Designing a minibinder against Streptomyces GlxA

The starting design was a helical minibinder of 73 residues that rested mainly on its third helix, with the first and second helices extending the interface. Its target was GlxA, a putative HTH-type transcriptional regulator from Streptomyces, possibly represented here by a single domain.

Target: MEEDLGRDAALTIARHLVVFLRRPGNQAQFSAQLAAQTAHREPLRDVQRFITERPDADLSVEALATRARLSPRHFARAFRSETGMTPGRYVDRIRLEHARRLLEDTADGIEEISRTSGYGTPEAMRRAFVKTLGTPPAEYRRRFRTATTS

Starting design: HPSPEEEQEERDMEEVDAAMAVIKRLIAEGRHAEAMAKVEKYSDEMKAQSPQLHSIFNEYLINLPLDLLELAQ

Predicted starting complex, target first:
Amino acid sequence: MEEDLGRDAALTIARHLVVFLRRPGNQAQFSAQLAAQTAHREPLRDVQRFITERPDADLSVEALATRARLSPRHFARAFRSETGMTPGRYVDRIRLEHARRLLEDTADGIEEISRTSGYGTPEAMRRAFVKTLGTPPAEYRRRFRTATTS
Amino acid sequence: HPSPEEEQEERDMEEVDAAMAVIKRLIAEGRHAEAMAKVEKYSDEMKAQSPQLHSIFNEYLINLPLDLLELAQ
């Protein structure tokens, strides 16, 4: 529902941007760049889905670039333009969200969550939680459960 | 490890990231006319600085409409 309201605003902006990019002097460049971006969209979207579905996989820039059939440098630039963030930051965000969901929705232990979310160890997961959420994973789980059971 | 060209491209992408963050924030706030004014201003400034910087900015701009149009799906 929030996306539906944001969709109307997004469509308005998209129309303005298309007109801006097609103004005199930009037409040939716009057409070439549009074709290139369209051709890369699905492989980049596949990478985003893969990160979400397999946070425990090898998600290095090299591995993701191979999946997208791009060189590492071209992949990093294209991914950044597509998502607004580097592949590394995107992976970090998705892993944190995956672990957060498991802490909220399951009774799985911290060590198991750290492995299945791609951190490898509880210490790595703890550092990510403290850095981003200000709260270690076990404390996050306790606070969440206290808040939802009252 | 990175060449001078790679270092310059990274700095260019960082500059574009900063510009895009401003634009995206204005869009999220519903300030569409201001967002488009920023697009035009940044485009002109980056074009004046270098063709490479302007090209990177256009690449980011092209992706933004594609993302927004796909929200209709």

The binder's second and third helices covered a largely nonpolar target surface running from Ala9 to Leu21. The third also lay against target Gln33, Leu34 and Gln37, while acidic binder residues paired with target Arg41, Arg45, Arg73, Arg77 and Arg80. All structures here were modelled, and every effect on binding is a prediction drawn from them, not a measurement. Each step substituted binder residues in the incumbent, the best design up to that point.

The first step, Pro65→Val, replaced a third-helix proline that touched target Ala14 and Leu17. It was predicted to be highly advantageous, and the variant became the incumbent. Valine lay against target Leu17 and Val18, and binder Leu66 gained contact with target Gln37. Restoring the backbone amide that proline lacks may have steadied the helix while keeping the site nonpolar.

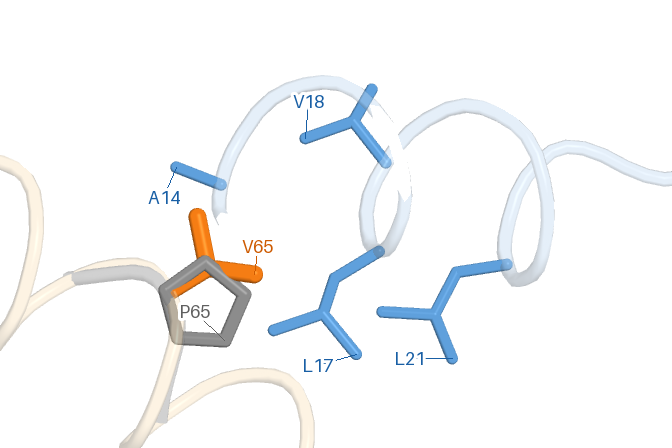
Pro65→Val beside target Ala14, Leu17, Val18 and Leu21, with the old side chain gray, the new one orange and target residues blue. Each close-up shows one of several predicted models, with close polar atoms joined by dashes; the text goes by what most predictions agree on, which may be fewer bonds.

Leu66→Lys changed the next residue along, which nestled against target Leu34, Gln37 and Arg41. The modelled interaction got weaker. Lysine hydrogen-bonded to target Thr38 and the Gln37 backbone, but left Leu34 and brought a positive charge close to Arg41. Lost packing and repulsion probably outweighed the new bonds.

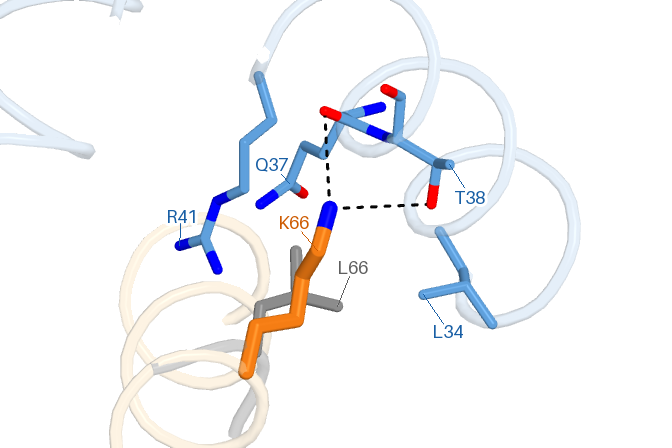
Leu66→Lys with target Leu34, Gln37, Thr38 and Arg41.

Glu10→Arg/Ile27→Arg altered two first-helix residues, the former salt-bridged to target Arg80 and the latter touching target Ile13. The pair was predicted to be tolerated, and the incumbent stayed. Binder Arg10 only grazed target Arg80, while binder Arg27 still reached Ile13, as arginine's long nonpolar stem allows. A new bridge from binder Glu9 to target Arg77 may have offset the lost one.

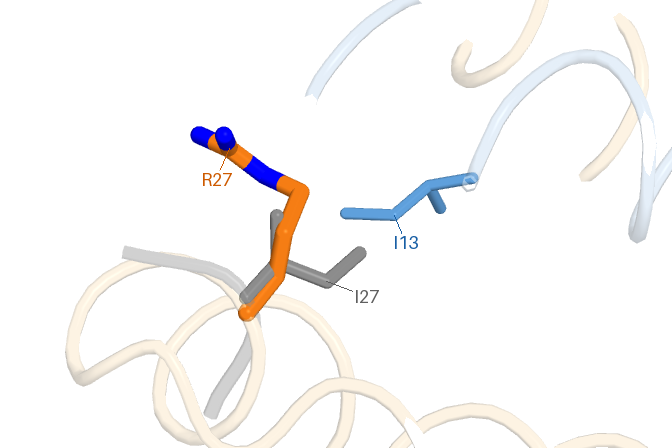
Ile27→Arg next to target Ile13.

Glu59→Asn/Leu66→Glu came next. Binder Glu59 had a salt bridge to target Arg77 and a backbone hydrogen bond to Gln37, and Leu66 had its contacts with target Leu34, Gln37 and Arg41. The variant was expected to be a much weaker binder. The pose shifted, with Asn59 bonding to target Glu82 and Glu66 pairing with target Arg41 and Arg45. These links apparently could not replace the original ones, though neither substitution could be blamed alone.

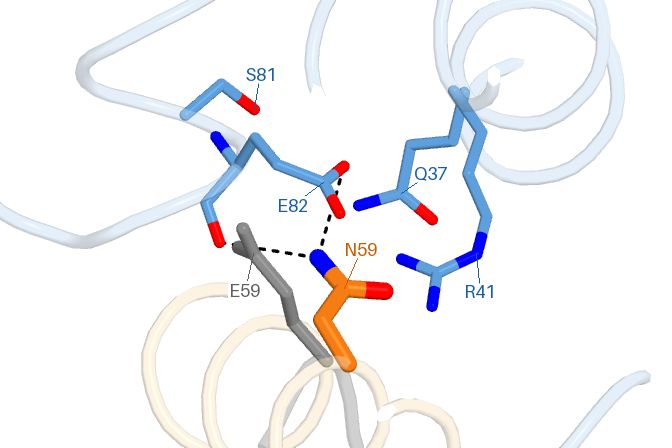
Glu59→Asn with target Gln37, Arg41, Ser81 and Glu82, the old binder overlaid on the new pose.

Asn63→Ile/Leu66→Gln removed an asparagine hydrogen-bonded to target Gln37 and Ser81, along with the leucine beside target Leu34. By the model, this design was far less likely to bind. It could not be placed reliably, so its contacts were unknown. A nonpolar group at a hydrogen-bonding site and a polar one at a packing site may both have been mismatched.

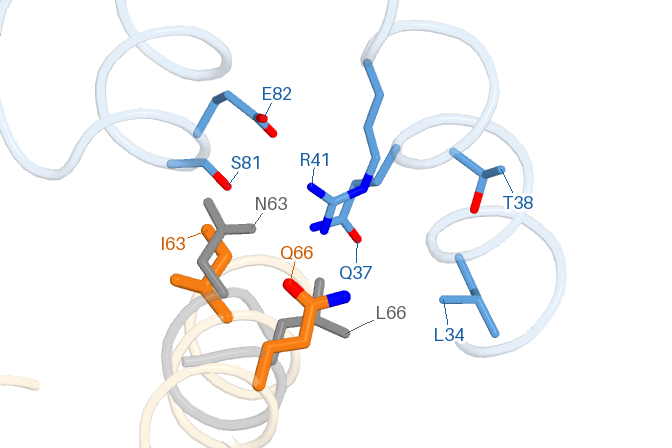
Asn63→Ile/Leu66→Gln with target Leu34, Gln37, Thr38, Arg41, Ser81 and Glu82.

In Glu9→Asp/Asp17→Asn, the old first-helix residues formed salt bridges to target Arg73 and Arg80, respectively. The modelled interaction was about as strong as before, and the pair was not kept. Both bridges disappeared, but binder Asn17 met target Gly84 and bonded to its backbone, and binder Ser55 bonded to target Arg77. The bridges were perhaps dispensable, or else compensated.

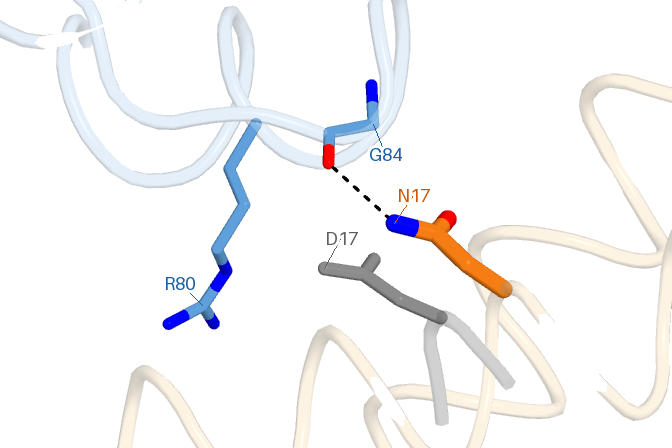
Asp17→Asn near target Arg80 and Gly84.

Met13→Asp/Leu66→Trp exchanged a methionine resting on target Arg80 and the leucine among target Leu34, Gln37 and Arg41. The combination was predicted to be damaging. Binder Asp13 paired with target Arg73 and Arg77, and the tryptophan kept leucine's partners while adding target Thr38, but binder Glu10 lost its bridge to Arg80. Poorer contact with Arg80 or an oversized ring could have been responsible.

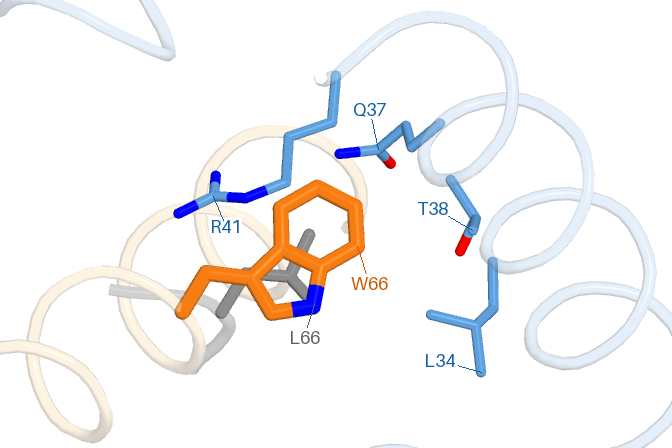
Leu66→Trp among target Leu34, Gln37, Thr38 and Arg41.

Glu14→Asp/Ile62→Gln involved a glutamate that skimmed target Arg80 and a third-helix isoleucine set against target Phe30, Gln33, Leu34 and Gln37. The result was inferior by the score. Binder Asp14 gained a bridge to Arg80, and Gln62 bonded to Gln33 and the Leu34 backbone but no longer packed against Leu34. A polar amide on this partly greasy patch was the likelier cost, though it was not tested alone.

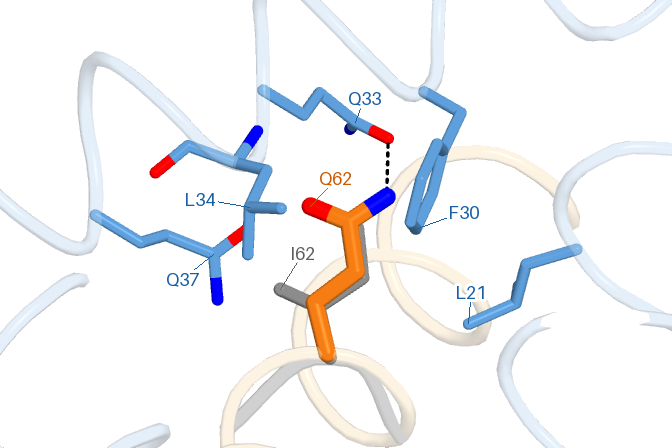
Ile62→Gln with target Leu21, Phe30, Gln33, Leu34 and Gln37.

Leu68→Gly removed a side chain that covered target Ala10, Ile13 and Ala14. A weaker binder was expected from this substitution. Glycine made only glancing contact with target Ala10, Leu11 and Ala14. It probably left nonpolar surface uncovered, and its flexibility may also have loosened the third helix.

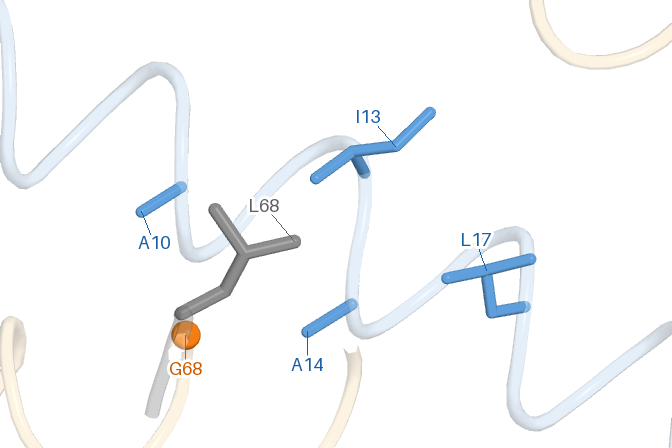
Leu68→Gly facing target Ala10, Ile13, Ala14 and Leu17.

Asp17→Ser/Ala72→Glu changed the aspartate paired with target Arg80 and an alanine that touched target Arg7 and Leu11, its backbone bonded to Arg7. By the model, binding was about equally likely, so the incumbent stood. Neither new residue held a lasting contact with the target, suggesting that the old contacts contributed little.

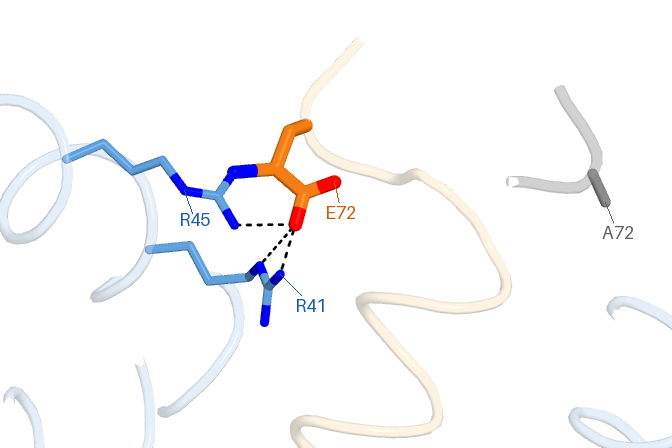
Ala72→Glu with target Arg41 and Arg45, the old binder overlaid on the new pose.

His32→Ala/Leu66→Asp replaced a second-helix histidine lying on target Ala9 and Ile13, and again the leucine beside target Leu34. This was predicted to be severely damaging. No dependable binding arrangement emerged. Both substitutions removed packing surface, and aspartate is also a poor helix former, but their effects could not be separated.

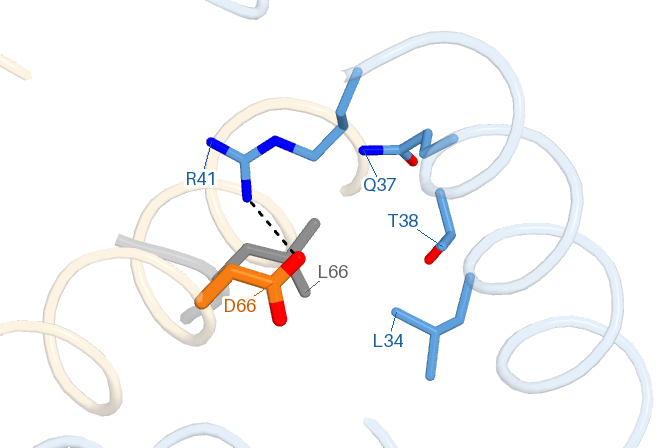
Leu66→Asp with target Leu34, Gln37, Thr38 and Arg41.

Glu14→Gln neutralized a first-helix residue that only brushed target Arg80. It was predicted to be tolerated, without displacing the incumbent. Glutamine brushed the same arginine, so the charge had probably done little there.

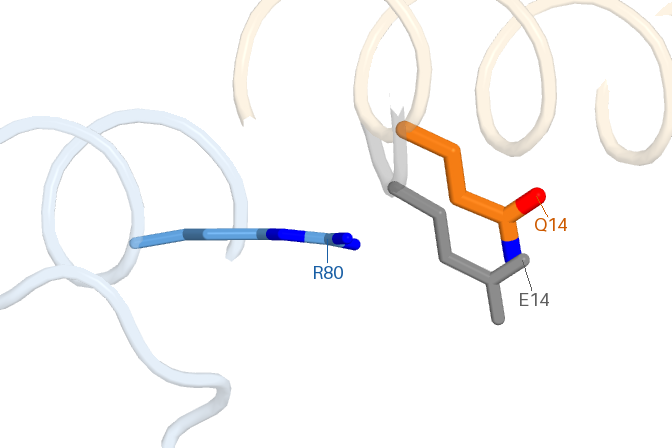
Glu14→Gln near target Arg80.

Gln73→Ile altered the binder's C-terminal residue, which had no persistent contact with the target. The score was essentially unchanged, and the substitution was dropped. Isoleucine also stayed clear of the target, consistent with a position outside the interface.

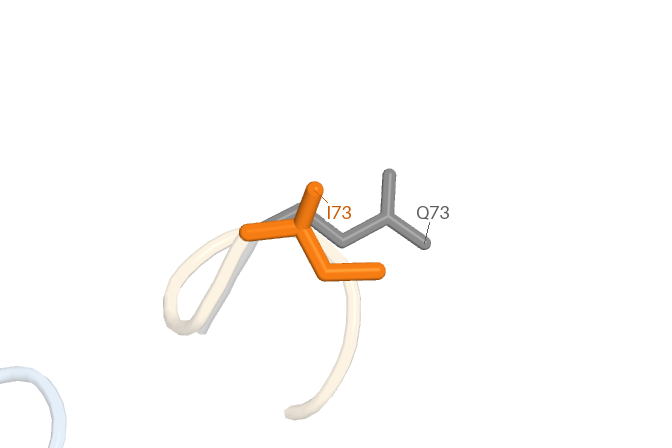
Gln73→Ile, with no target residue close enough to be drawn.

Glu59→Leu/Ile62→Gln changed the glutamate that engaged target Gln37 and Arg77 and the isoleucine among target Phe30, Gln33, Leu34 and Gln37. The modelled interaction got much weaker. The binder moved, putting Leu59 against target Phe30 and Thr83 and Gln62 against target Leu21, while its Glu9 and Glu10 lost their salt bridges. Both variants lacking Glu59 had shifted, hinting that it helped fix the pose, although each carried a second substitution.

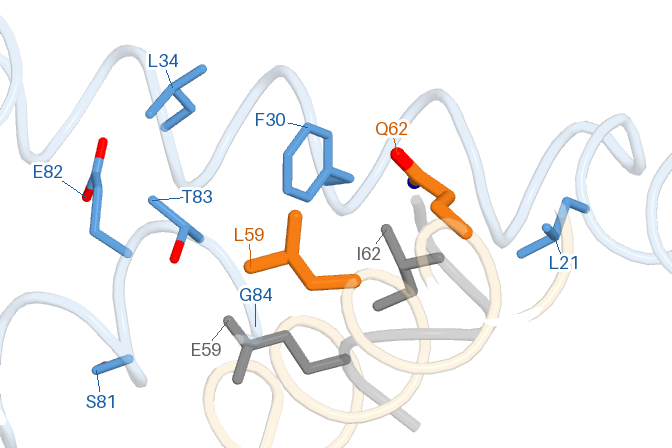
Glu59→Leu/Ile62→Gln with target Leu21, Phe30, Leu34, Ser81, Glu82, Thr83 and Gly84.

Met13→Phe/Asp17→Glu altered two first-helix residues that met target Arg80, by packing and by a salt bridge respectively. The variant was superior by the score and became the incumbent, retaining Val65. Binder Phe13 lay on Arg80, and Glu17 kept the bridge while reaching target Gly84. Binder Ser55 and Glu59 also bonded to target Arg77 and Ser81, respectively, though both bonds had appeared earlier without benefit. A flat ring against arginine and a longer acid may have fitted better, but the credit belonged to the pair.

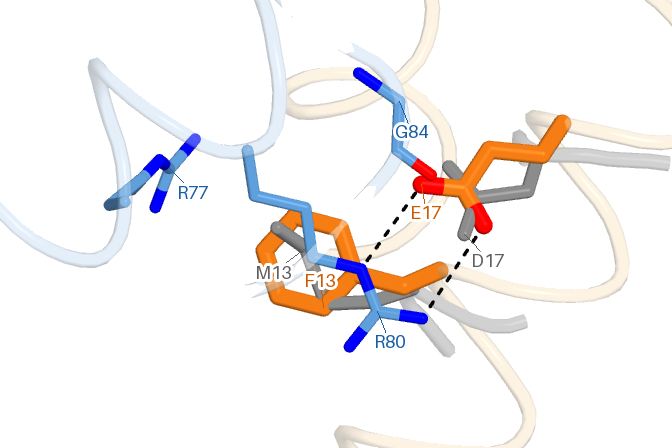
Met13→Phe/Asp17→Glu with target Arg77, Arg80 and Gly84.

Glu70→Gln/Ala72→Phe replaced a glutamate bridging target Arg41 and Arg45 and the alanine beside target Arg7 and Leu11. The model made this design less likely to bind. Gln70 kept only hydrogen bonds to the two arginines, while Phe72 touched target Gly6, Arg7 and Ala10 without the backbone bond to Arg7. Since that bond had seemed expendable earlier, the lost charge was a plausible cause, though the bulky ring may have contributed.

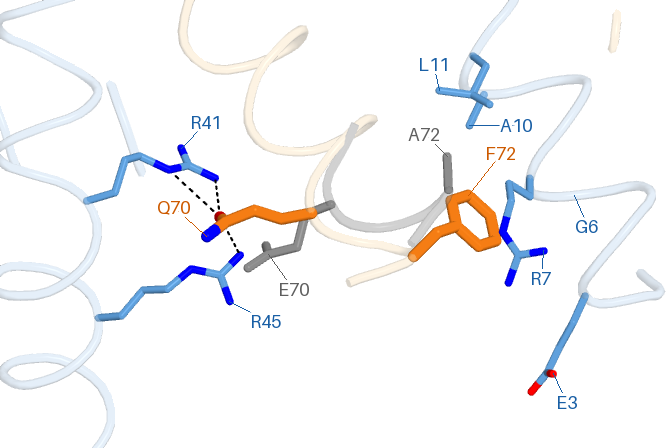
Glu70→Gln/Ala72→Phe with target Glu3, Gly6, Arg7, Ala10, Leu11, Arg41 and Arg45.

Tyr60→Lys/Asp67→Gln changed a tyrosine that lay on target Ser81 and bonded to the Arg80 backbone, and an aspartate paired with target Arg41. The variant was expected to be a far weaker binder. Lys60 bonded to the Ser81 backbone instead, Gln67 scarcely reached Arg41, and binder Glu59 lost its bond to Ser81. Adding positive charge and removing negative charge probably suited this arginine-rich surface badly.

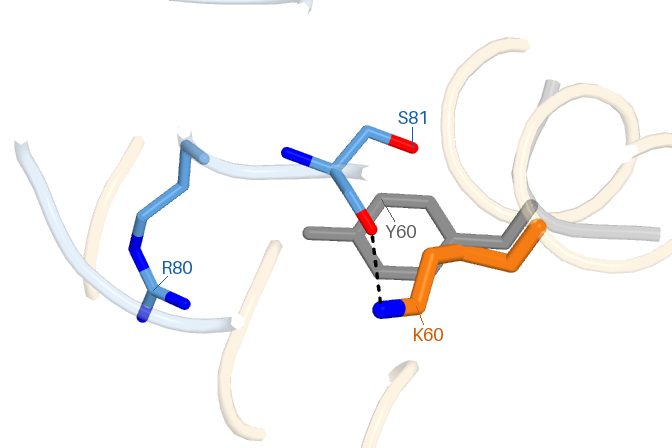
Tyr60→Lys beside target Arg80 and Ser81.

The best design overall carried Met13→Phe/Asp17→Glu/Pro65→Val. It was expected to be a much stronger binder than the starting design, and its interface was modelled with confidence.

Final design: HPSPEEEQEERDFEEVEAAMAVIKRLIAEGRHAEAMAKVEKYSDEMKAQSPQLHSIFNEYLINLVLDLLELAQ

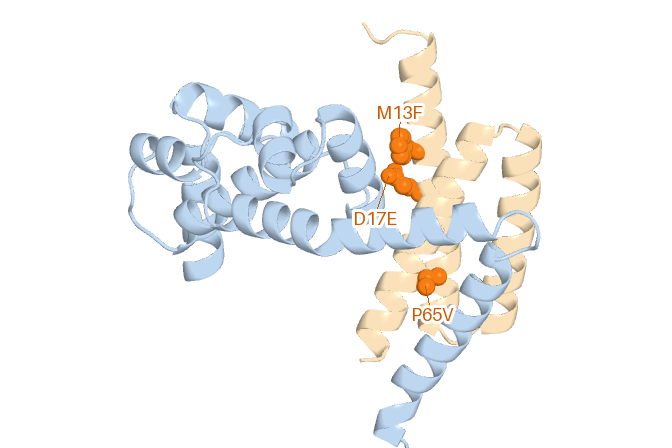
The whole final complex, with the target pale blue, the binder pale orange and side chains that differ from the start as orange spheres.

The predictions favored a binder whose third helix carried the interface with nonpolar side chains: Val65 against target Leu17 and Val18, Leu66 against target Leu34, and Leu68 over target Ala10, Ile13 and Ala14. Paired substitutions suggested, less directly, keeping binder Ile62 nonpolar, Asn63 able to hydrogen-bond, Tyr60 beside target Ser81, and acids at binder positions 59, 67 and 70 facing target Arg77, Arg41 and Arg45. On the first helix, Phe13 together with Glu17 was favored at target Arg80, while binder positions 14 and 73 accepted the single substitutions tried. The predictions argued against proline at binder position 65, glycine at 68, positive charge near target Arg41, and giving up central packing for extra polar contacts.